The site on ClpS, an ATP-dependent Clp protease adaptor protein from Bacteroidia, poses a problem of mixed chemistry. Its largely helical surface sets acidic side chains among amides, arginines and hydrophobic groups. A binder has to cover the nonpolar parts while making up for the water it strips from the charged ones. The binder here is an antibody Fv. None of these designs has been made or assayed, so all structures and outcomes are computed.

Target sequence: MTSKETKRKPDSGKQNEACGGYSLILHNDDVHNFDYVIEALVDICDHDYEQAIQCTLITHHKGSCDIRKGKFETLKQMKDALQQRELNSTIDILT

Starting Fv: VH: QVQLVQSGAEVKKPGASVKVSCKASGYTFTAYRLNWVRQAPGQGLEWMGWINPVTGNTNYAQKVQGRVTMTADTSTSTAYMDLRSLRSDDTAVYYCARFITTGSGTDNDVWGQGTTVTVSS VL: DIVMTQTPLSLSVTPGQPASISCKSSQSHDLPILNLLRYWYLQKPGQPPQLLIYKVSNRASGVPDRFSGSGSGTDFTLKISRVEAEDVGIYYCMQSLQSPYTFGQGTKVEIK

Folding the sequences together gives this model.
């Protein structure tokens, strides 16, 4: 699966100012056990263990999970860090 | 290879501050938390805290809460530990360490060489 | 804070004989996966700590197979099947289950 990072500024319409406009989505793989994924989410994405366990289960059962929201720059660093741990993620615009 | 290289020894007076640096090389600095651990002469190991280099989020041991600031500069792959209001019982060797995690390439810890901080009048 | 209590605090061993170090944790976690966040370190004279065992029973890279770890609940053990001269130093158990991360008091191992 080739992921494409789209670097876009969030629309700054007349509503509220956005503090971010993006979601980081973790995708399931068939390789890594739950401990592996949990530790990565805790270390990189600042999850507590309960949140990391829940997101790992969702990723496994549903194929993907929204693991973090924020500004593109921060999420891109997290995505690159997850990739160094051989975990696949993408950055989507918030809907 | 993977290494953490720390700044040199420091001698300080009580009430001063010290800032120890820890430069990472050979691994992706932003993919792992960095821990700080100290050891007073003849004593055991005492964990001081960790920093997430991506977010800047930190977790400090309560004993040093309020006196310590941990920071990371991702452009230089360097972490810093700033300890203020030094007391004589802060005399210790200060280590930075990347603890083992389950995953590719991390079958071990990486520890810096240590930085001796001496606090004396 | 989780207190990690080591016994013995000092150990004098004839070369080639086994050694065993106990570490008792003041708390455990109901989720077994989290209760495995227990580690053993060796600090040789004049050196930084080196990891021996992670997650209770896994040897770190480069650690000889004469070192083994075991345990569950609150009780954890490091064993050295045959102590060698290079094994002298201070051994620490550690937990990263919750902040603050804590080490045991250390066990000094010497050759007699």
């Amino acid at each position: 699966m080739t992921s494409k990072e789209t670097k876009r500024k969030p629309d700054s319409g007349k509503q509220n100012e956005a503090c971010g406009g993006y979601s980081l989505i973790l995708h399931n793989d068939d390789v890594h056990n739950f401990d592996y994924v949990i530790e990565a989410l805790v270390d990189i994405c600042d999850h507590d263990y309960e949140q990391a366990i829940q997101c790992t289960l969702i990723t496994h059962h549903k194929g993907s999970c929204d693991i973090r929201k924020g500004k593109f720059e921060t999420l891109k660093q997290m995505k690159d860090a997850l990739q160094q741990r051989e975990l696949n993620s993408t950055i989507d615009i918030l809907t | 290879q993977v290494q953490l290289v720390q700044s040199g020894a420091e001698v300080k007076k009580p009430g001063a501050s010290v800032k120890v640096s820890c430069k990472a090389s050979g691994y992706t600095f932003t993919a792992y938390r960095l821990n700080w651990v100290r050891q007073a002469p003849g004593q055991g190991l005492e964990w001081m805290g960790w920093i997430n280099p991506v977010t800047g989020n930190t977790n400090y041991a309560q004993k040093v809460q309020g006196r310590v600031t941990m920071t990371a500069d991702t452009s230089t792959s360097t972490a810093y530990m700033d300890l203020r209001s030094l007391r004589s019982d802060d005399t210790a060797v200060y280590y930075c360490a990347r603890f083992i995690t389950t995953g590719s390439g991390t079958d071990n810890d990486v520890w810096g060489q240590g930085t001796t901080v001496t606090v004396s009048s | 804070d989780i207190v990690m209590t080591q016994t013995p605090l000092s150990l004098s061993v004839t070369p080639g004989q086994p050694a065993s170090i106990s570490c008792k944790s003041s708390q455990s976690h109901d989720l077994p996966i989290l209760n495995l966040l227990r580690y053993w370190y060796l600090q040789k004279p004049g050196q930084p700590p080196q990891l021996l065992i992670y997650k209770v029973s896994n040897r770190a890279s480069g650690v000889p197979d004469r070192f083994s770890g075991s345990g569950s609940g609150t009780d954890f053990t490091l064993k050295i099947s045959r102590v060698e001269a290079e094994d002298v130093g201070i051994y620490y158990c550690m937990q990263s289950l919750q902040s603050p991360y804590t080490f045991g008091q250390g066990t000094k191992v010497e050759i007699k």

Numbering is sequential along each chain, not an antibody scheme. Each design is compared with the working design, the best so far, which at first is the starting Fv.

## Design 1: light-chain 55

Substituting K to N at light-chain position 55 gives a predicted loss. The lysine, in CDR-L2, forms a salt bridge with target E39, whereas the shorter, neutral asparagine makes no lasting contact. Heavy-chain T102 gains packing against target D35 and E39, but this apparently does not replace the charge pair. The lysine stays.

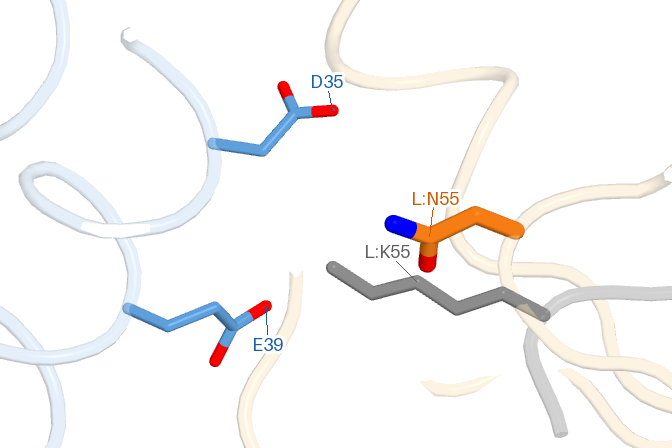
Light-chain K to N at position 55 with target D35 and E39; close-ups show the old side chain in gray, the new in orange and target residues in blue. Only one of the repeated predictions is pictured each time, with dashes for its possible hydrogen bonds; some don't hold up in repeat predictions, and the text doesn't count them.

## Design 2: light-chain 36

With L to R at light-chain position 36, the Fv is predicted to bind better. Neither residue holds a contact with the target from this CDR-L1 position, so contacts do not explain the gain. A positive charge may suit the acidic surface at longer range. The arginine enters the working design.

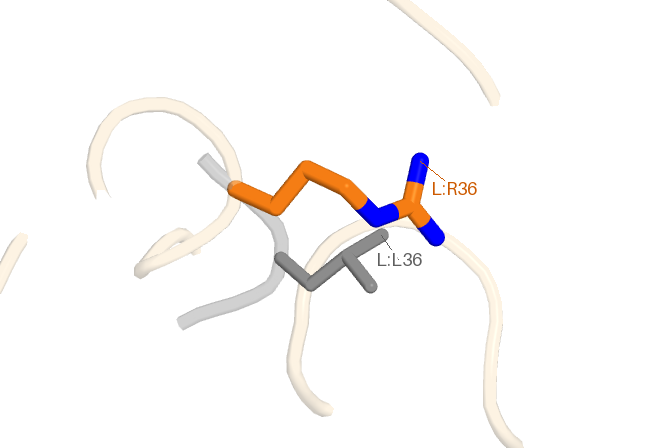
Light-chain L to R at position 36, with no target residue near enough to draw.

## Design 3: heavy-chain 54 and 55

Combining V to M at heavy-chain position 54 with T to Q at heavy-chain position 55 brings a large predicted loss. In CDR-H2, the valine rests against target Q77 and M78, and the threonine hydrogen-bonds to target D46. The variant cannot be placed reliably on the target. Longer, flexible side chains may fit poorly where compact, branched ones sit, but neither substitution can be blamed alone. Both are dropped.

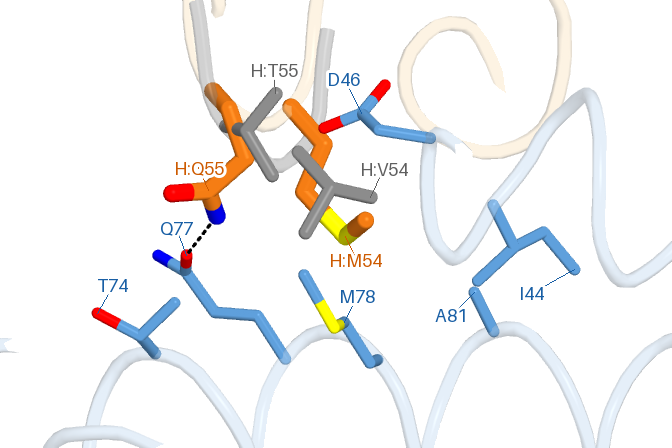
Heavy-chain V to M at position 54 and T to Q at position 55, with target D46, Q77 and M78.

## Design 4: heavy-chain 103

The design with G to M at heavy-chain position 103 is predicted to bind worse. The glycine, in CDR-H3, only brushes target Y36, and methionine finds no stable partner. Leaving a long hydrophobic side chain with nothing to cover may be the cost, though the contacts say little. Glycine remains.

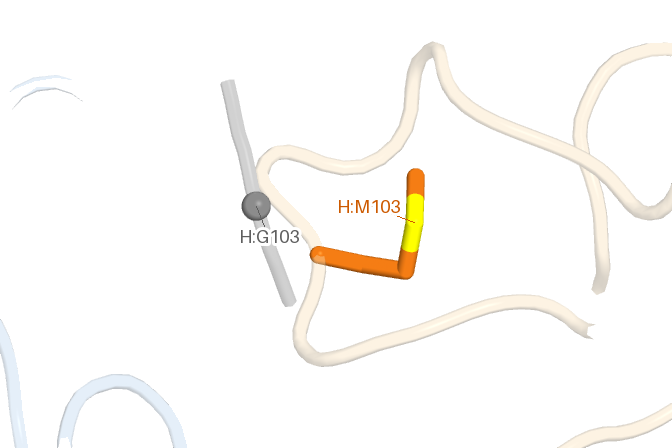
Heavy-chain G to M at position 103, with the old binder overlaid on the new pose and no target residue within drawing range.

## Design 5: heavy-chain 28 and 52

T to N at heavy-chain position 28, together with N to W at heavy-chain position 52, is predicted to bind far worse. The threonine hydrogen-bonds to target Q84. Heavy-chain N52 hydrogen-bonds to target D46 and to the backbone of target D43 and I44. No dependable pose emerges for the variant. Tryptophan is unlikely to reproduce the close polar fit of a small amide, although its effect is not isolated here. The working design is unchanged.

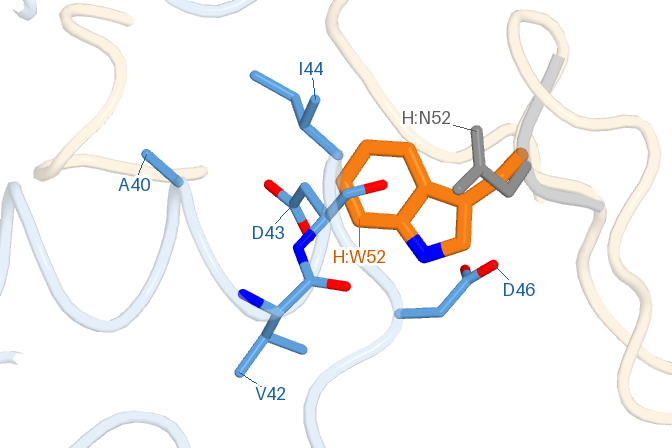
Heavy-chain N to W at position 52, with the variant overlaid on the earlier pose beside target D43, I44 and D46.

## Design 6: heavy-chain 28 and light-chain 31

Pairing T to A at heavy-chain position 28 with L to R at light-chain position 31 yields a predicted gain. Alanine gives up the hydrogen bond to target Q84 but still lies against it. Where leucine only grazes target I53, arginine packs against target I53 and E50 and forms a salt bridge with E50.

Arginine suits such a spot because its hydrocarbon stem can cover a nonpolar side chain while its tip reaches a carboxylate. That is a plausible source of the gain, but the shares of the two substitutions are unknown. Both are carried forward.

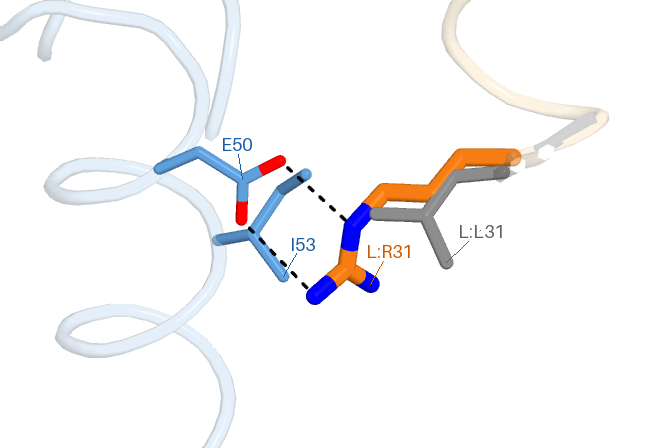
Light-chain L to R at position 31, with target E50 and I53.

## Design 7: heavy-chain 54

V to I at heavy-chain position 54 is predicted to bind better. Isoleucine meets the same target residues as valine, Q77 and M78. It keeps the branch next to the backbone and adds a carbon, so it probably fills the same space more completely. The unbranched methionine of design 3 is no clean comparison, since it comes with another substitution. Isoleucine joins the working design.

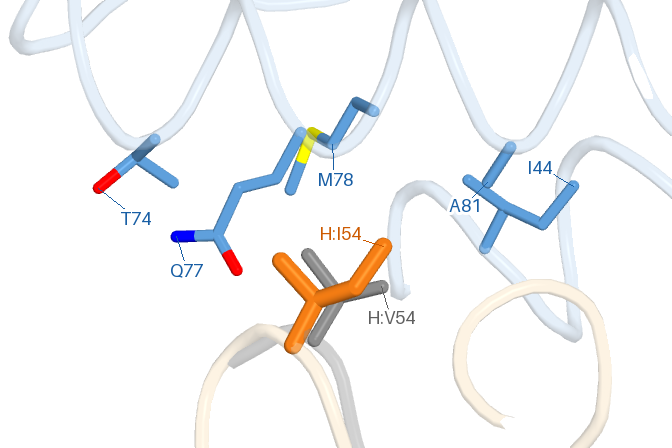
Heavy-chain V to I at position 54, among target I44, T74, Q77, M78 and A81.

## Design 8: heavy-chain 32

Changing Y to V at heavy-chain position 32 produces a predicted loss. The tyrosine lies against target R85, which valine scarcely reaches. Neighbouring heavy-chain A31 also loses its packing with target A81 and R85, and a new hydrogen bond from heavy-chain T101 to target D43 does not appear to compensate. The broad ring probably both covers the arginine and helps seat CDR-H1. It is retained.

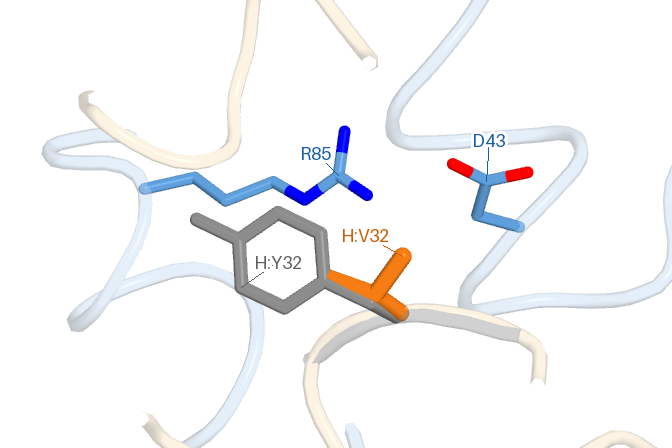
Heavy-chain Y to V at position 32, with target D43 and R85.

## Design 9: heavy-chain 103 and light-chain 96

G to P at heavy-chain position 103, with S to A at light-chain position 96, leaves predicted binding about the same. Proline settles against target Y36, and heavy-chain T101 against target E39, but the backbone hydrogen bond from heavy-chain T102 to E39 disappears. These changes may cancel. Light-chain position 96 has no persistent target contact in either form. Neither substitution is kept.

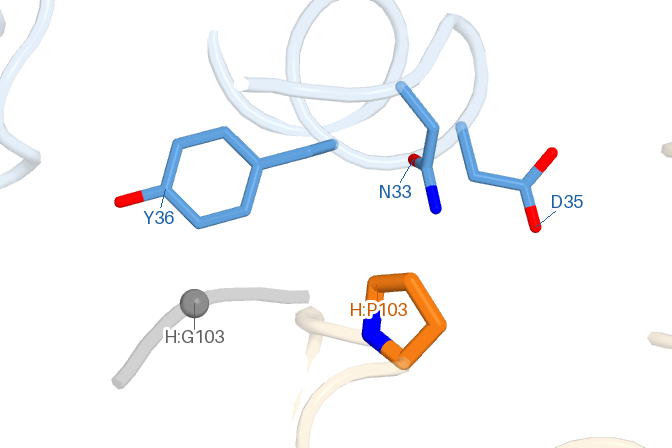
Heavy-chain G to P at position 103, with the old binder overlaid on the new pose near target N33, D35 and Y36.

## Design 10: heavy-chain 52 and light-chain 34

N to D at heavy-chain position 52 plus L to T at light-chain position 34 gives a large predicted loss. The Fv adopts a different pose, in which the aspartate forms a salt bridge with target R68 in place of the asparagine's hydrogen bonds to target D43, I44 and D46. Threonine loses the leucine's contact with target Y49.

Aspartate has nearly the shape of asparagine, but its charged side chain cannot donate hydrogen bonds and would be expected to repel target D46. This, the lost packing or both could drive the shift. The pair is discarded.

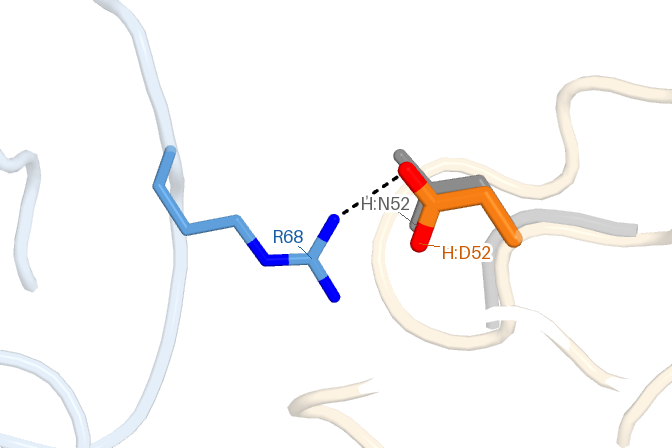
Heavy-chain N to D at position 52 beside target R68, with the old binder overlaid on the new pose.

## Design 11: heavy-chain 103

With G to N at heavy-chain position 103, predicted binding is essentially unchanged. Asparagine makes fuller contact with target Y36, as proline does, again without benefit. The position seems to tolerate modest side chains that reach this ring, unlike methionine, which does not engage it. The working design keeps glycine.

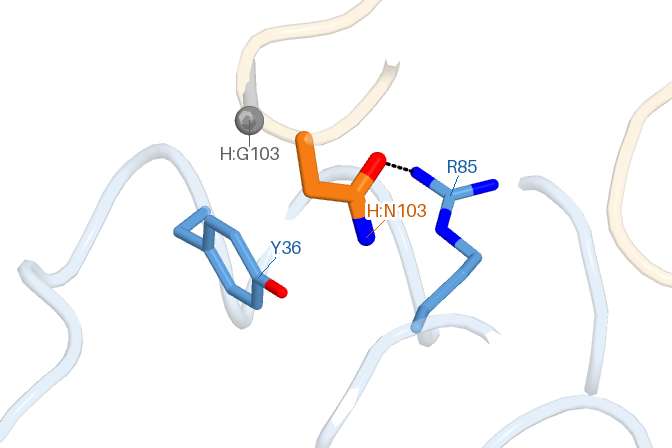
Heavy-chain G to N at position 103, with target Y36 and R85.

## Design 12: light-chain 33

I to Y at light-chain position 33 brings neither a predicted gain nor a loss. Isoleucine contacts target D35. Tyrosine extends this to target I38 and Y49 and hydrogen-bonds to target E39, while heavy-chain T102 loses its backbone bond to that glutamate. The design may simply exchange one partner of E39 for another, and it is not adopted.

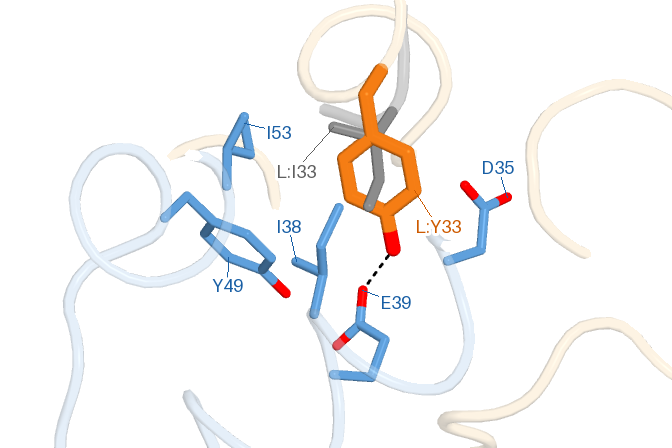
Light-chain I to Y at position 33, with target D35, I38, E39 and Y49.

## Design 13: light-chain 33

The Fv with I to M at light-chain position 33 is predicted to bind about as well as the working design. Methionine also spans target D35, I38 and Y49, this time with no hydrogen bond lost elsewhere. Wider coverage of this patch therefore seems to be worth little. Isoleucine stays.

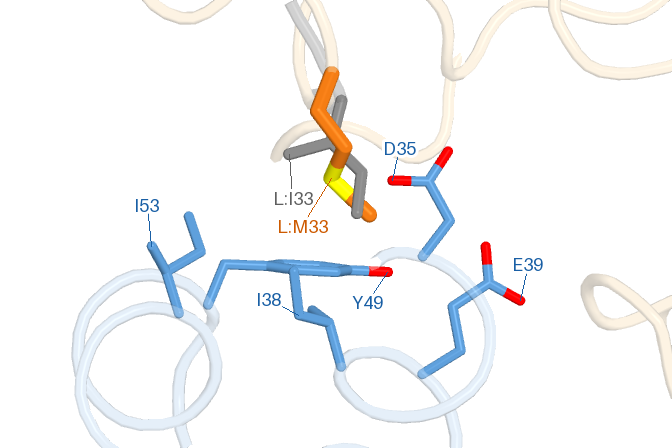
Light-chain I to M at position 33, with target D35, I38 and Y49.

## Design 14: heavy-chain 101

T to H at heavy-chain position 101 makes little predicted difference. Threonine hydrogen-bonds to target R85, whereas histidine merely skims target E39. Heavy-chain T102 loses its backbone bond to E39, and light-chain I33 moves from target D35 to I53. The contacts do not explain why losing these bonds costs so little. The substitution is set aside.

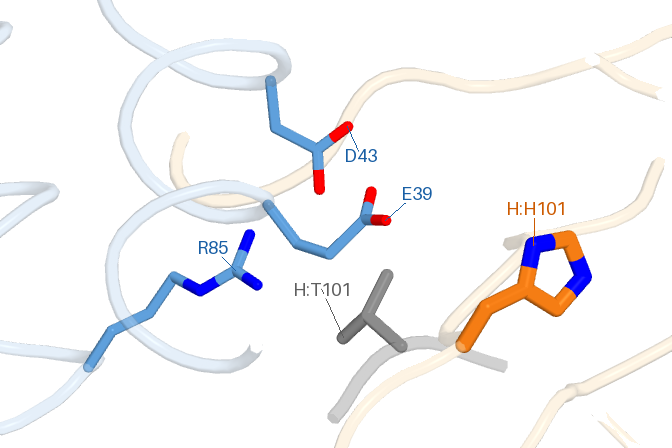
Heavy-chain T to H at position 101, with target E39, D43 and R85.

## Design 15: heavy-chain 31 and light-chain 34

With A to W at heavy-chain position 31 and L to M at light-chain position 34, the design is predicted to bind far worse. Alanine fits against target A81 and R85, and its backbone hydrogen-bonds to R85. Tryptophan contacts target A81 and Q84 but lets go of R85. Elsewhere in the heavy chain, A28 parts from target Q84, Y32 loses its packing with R85, and N52 loses its bond to the backbone of target D43.

Methionine preserves the contact with target Y49. The pattern suggests that the bulky indole pushes the heavy-chain loops away, though methionine may contribute to the loss. Neither is carried forward.

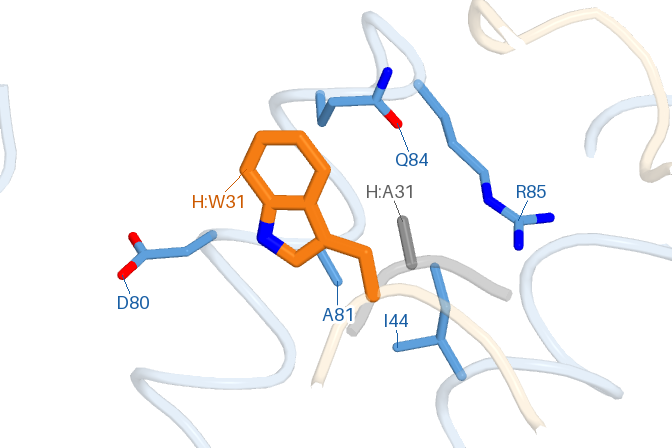
Heavy-chain A to W at position 31, with target A81, Q84 and R85.

## Design 16: heavy-chain 30 and 33

T to F at heavy-chain position 30 and R to F at heavy-chain position 33 together cause a large predicted loss. At position 30, a glancing contact with target A81 becomes packing against target D80 and A81. At position 33, phenylalanine still touches target D43 but loses the arginine's packing with target V42 and its hydrogen bond to that residue's backbone.

Heavy-chain N52 also loses its bond to the D43 backbone, and target R85 loses packing from heavy-chain A31 and a hydrogen bond from heavy-chain T101. Removing a positively charged donor beside acidic residues is a likely cause, but the ring at position 30 could also disturb the fit. Both are dropped.

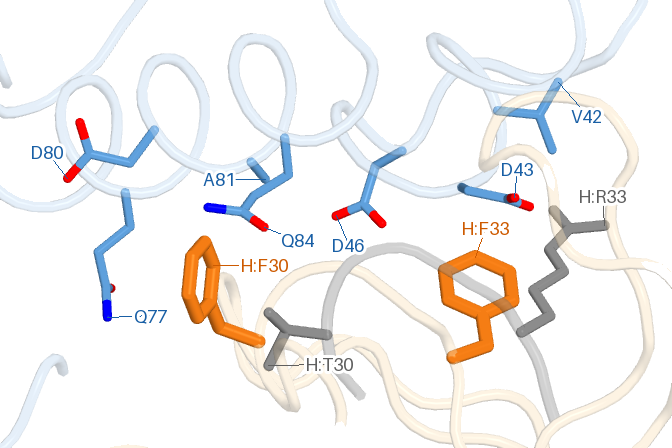
Heavy-chain R to F at position 33 and T to F at position 30, with target V42, D43, D80 and A81.

## Design 17: heavy-chain 28

After A to G at heavy-chain position 28, predicted binding holds level. Without the methyl group, contact with target Q84 becomes marginal, but heavy-chain A31 takes up packing against Q84, which may compensate. Alanine is kept.

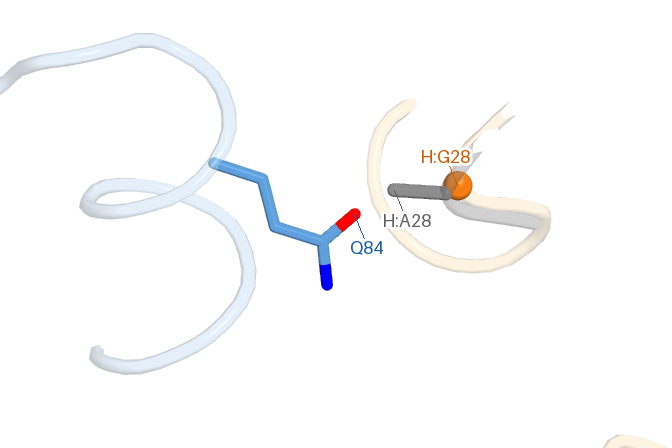
Heavy-chain A to G at position 28, with target Q84.

## Design 18: light-chain 33

I to L at light-chain position 33 is predicted to be neutral. Leucine only grazes target D35 and I38, where isoleucine sits against D35. Since tyrosine and methionine touch more and leucine less, all with similar outcomes, packing here does not appear to limit predicted binding. Isoleucine remains.

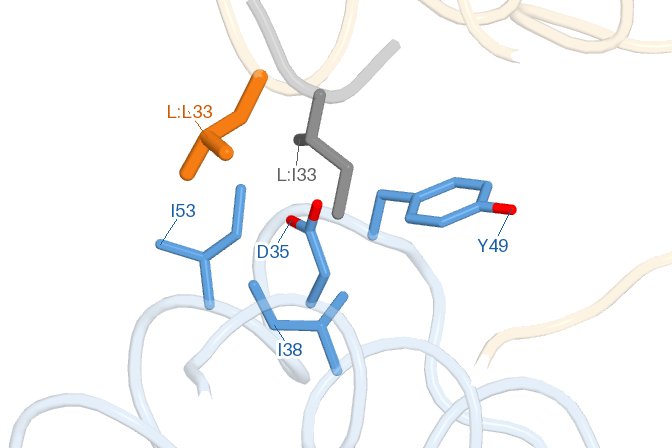
Light-chain I to L at position 33, with target D35, I38, Y49 and I53.

## The resulting Fv

The best overall is design 7, which is predicted to bind far better than the starting Fv and has a confidently modelled interface. It carries heavy-chain T to A at position 28 and V to I at position 54, and light-chain L to R at positions 31 and 36.

Final Fv: VH: QVQLVQSGAEVKKPGASVKVSCKASGYAFTAYRLNWVRQAPGQGLEWMGWINPITGNTNYAQKVQGRVTMTADTSTSTAYMDLRSLRSDDTAVYYCARFITTGSGTDNDVWGQGTTVTVSS VL: DIVMTQTPLSLSVTPGQPASISCKSSQSHDRPILNRLRYWYLQKPGQPPQLLIYKVSNRASGVPDRFSGSGSGTDFTLKISRVEAEDVGIYYCMQSLQSPYTFGQGTKVEIK

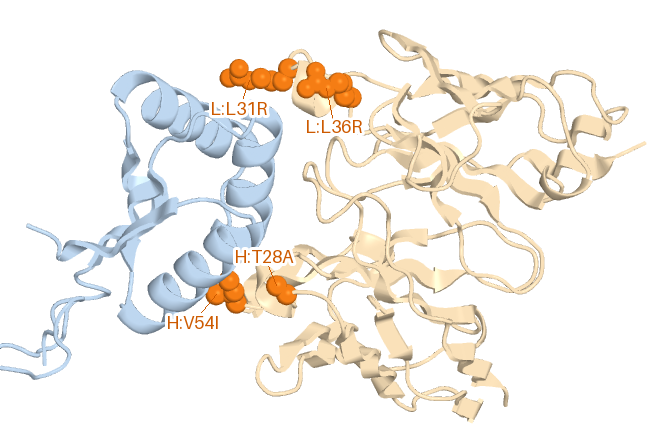
The whole final complex, with the target in pale blue, the binder in pale orange and side chains that differ from the start as orange spheres.

## What this target wants

The predictions favor hydrogen-bond donors facing target V42 through D46, supplied by heavy-chain R33, N52 and T55. Nearby, they favor a branched hydrophobic residue at heavy-chain position 54 against target Q77 and M78, with isoleucine ahead of valine. Around target R85, the preferred arrangement is a small residue at heavy-chain position 31 and an aromatic ring at 32. Support for heavy-chain positions 31, 33, 52 and 55 comes from paired substitutions and is less direct.

On the light chain, the predictions favor positive charge: K55 opposite target E39, R36 despite its lack of a direct partner, and R31, also introduced in a pair, opposite target E50. Light-chain L34 and L37 provide nonpolar cover for target Y49. Light-chain position 33 and heavy-chain position 101 accept the replacements tried without a predicted gain, and heavy-chain position 28 does about as well with glycine as with alanine.

The predictions argue against shortening light-chain K55 or heavy-chain Y32, and against methionine at heavy-chain position 103. The large predicted losses accompany bulky rings at heavy-chain positions 30, 31, 33 and 52, an acid at 52, and long, flexible side chains at 54 and 55 together. Overall, they favor preserving the close polar fit of CDR-H1 and CDR-H2 and adding bulk there only in small steps.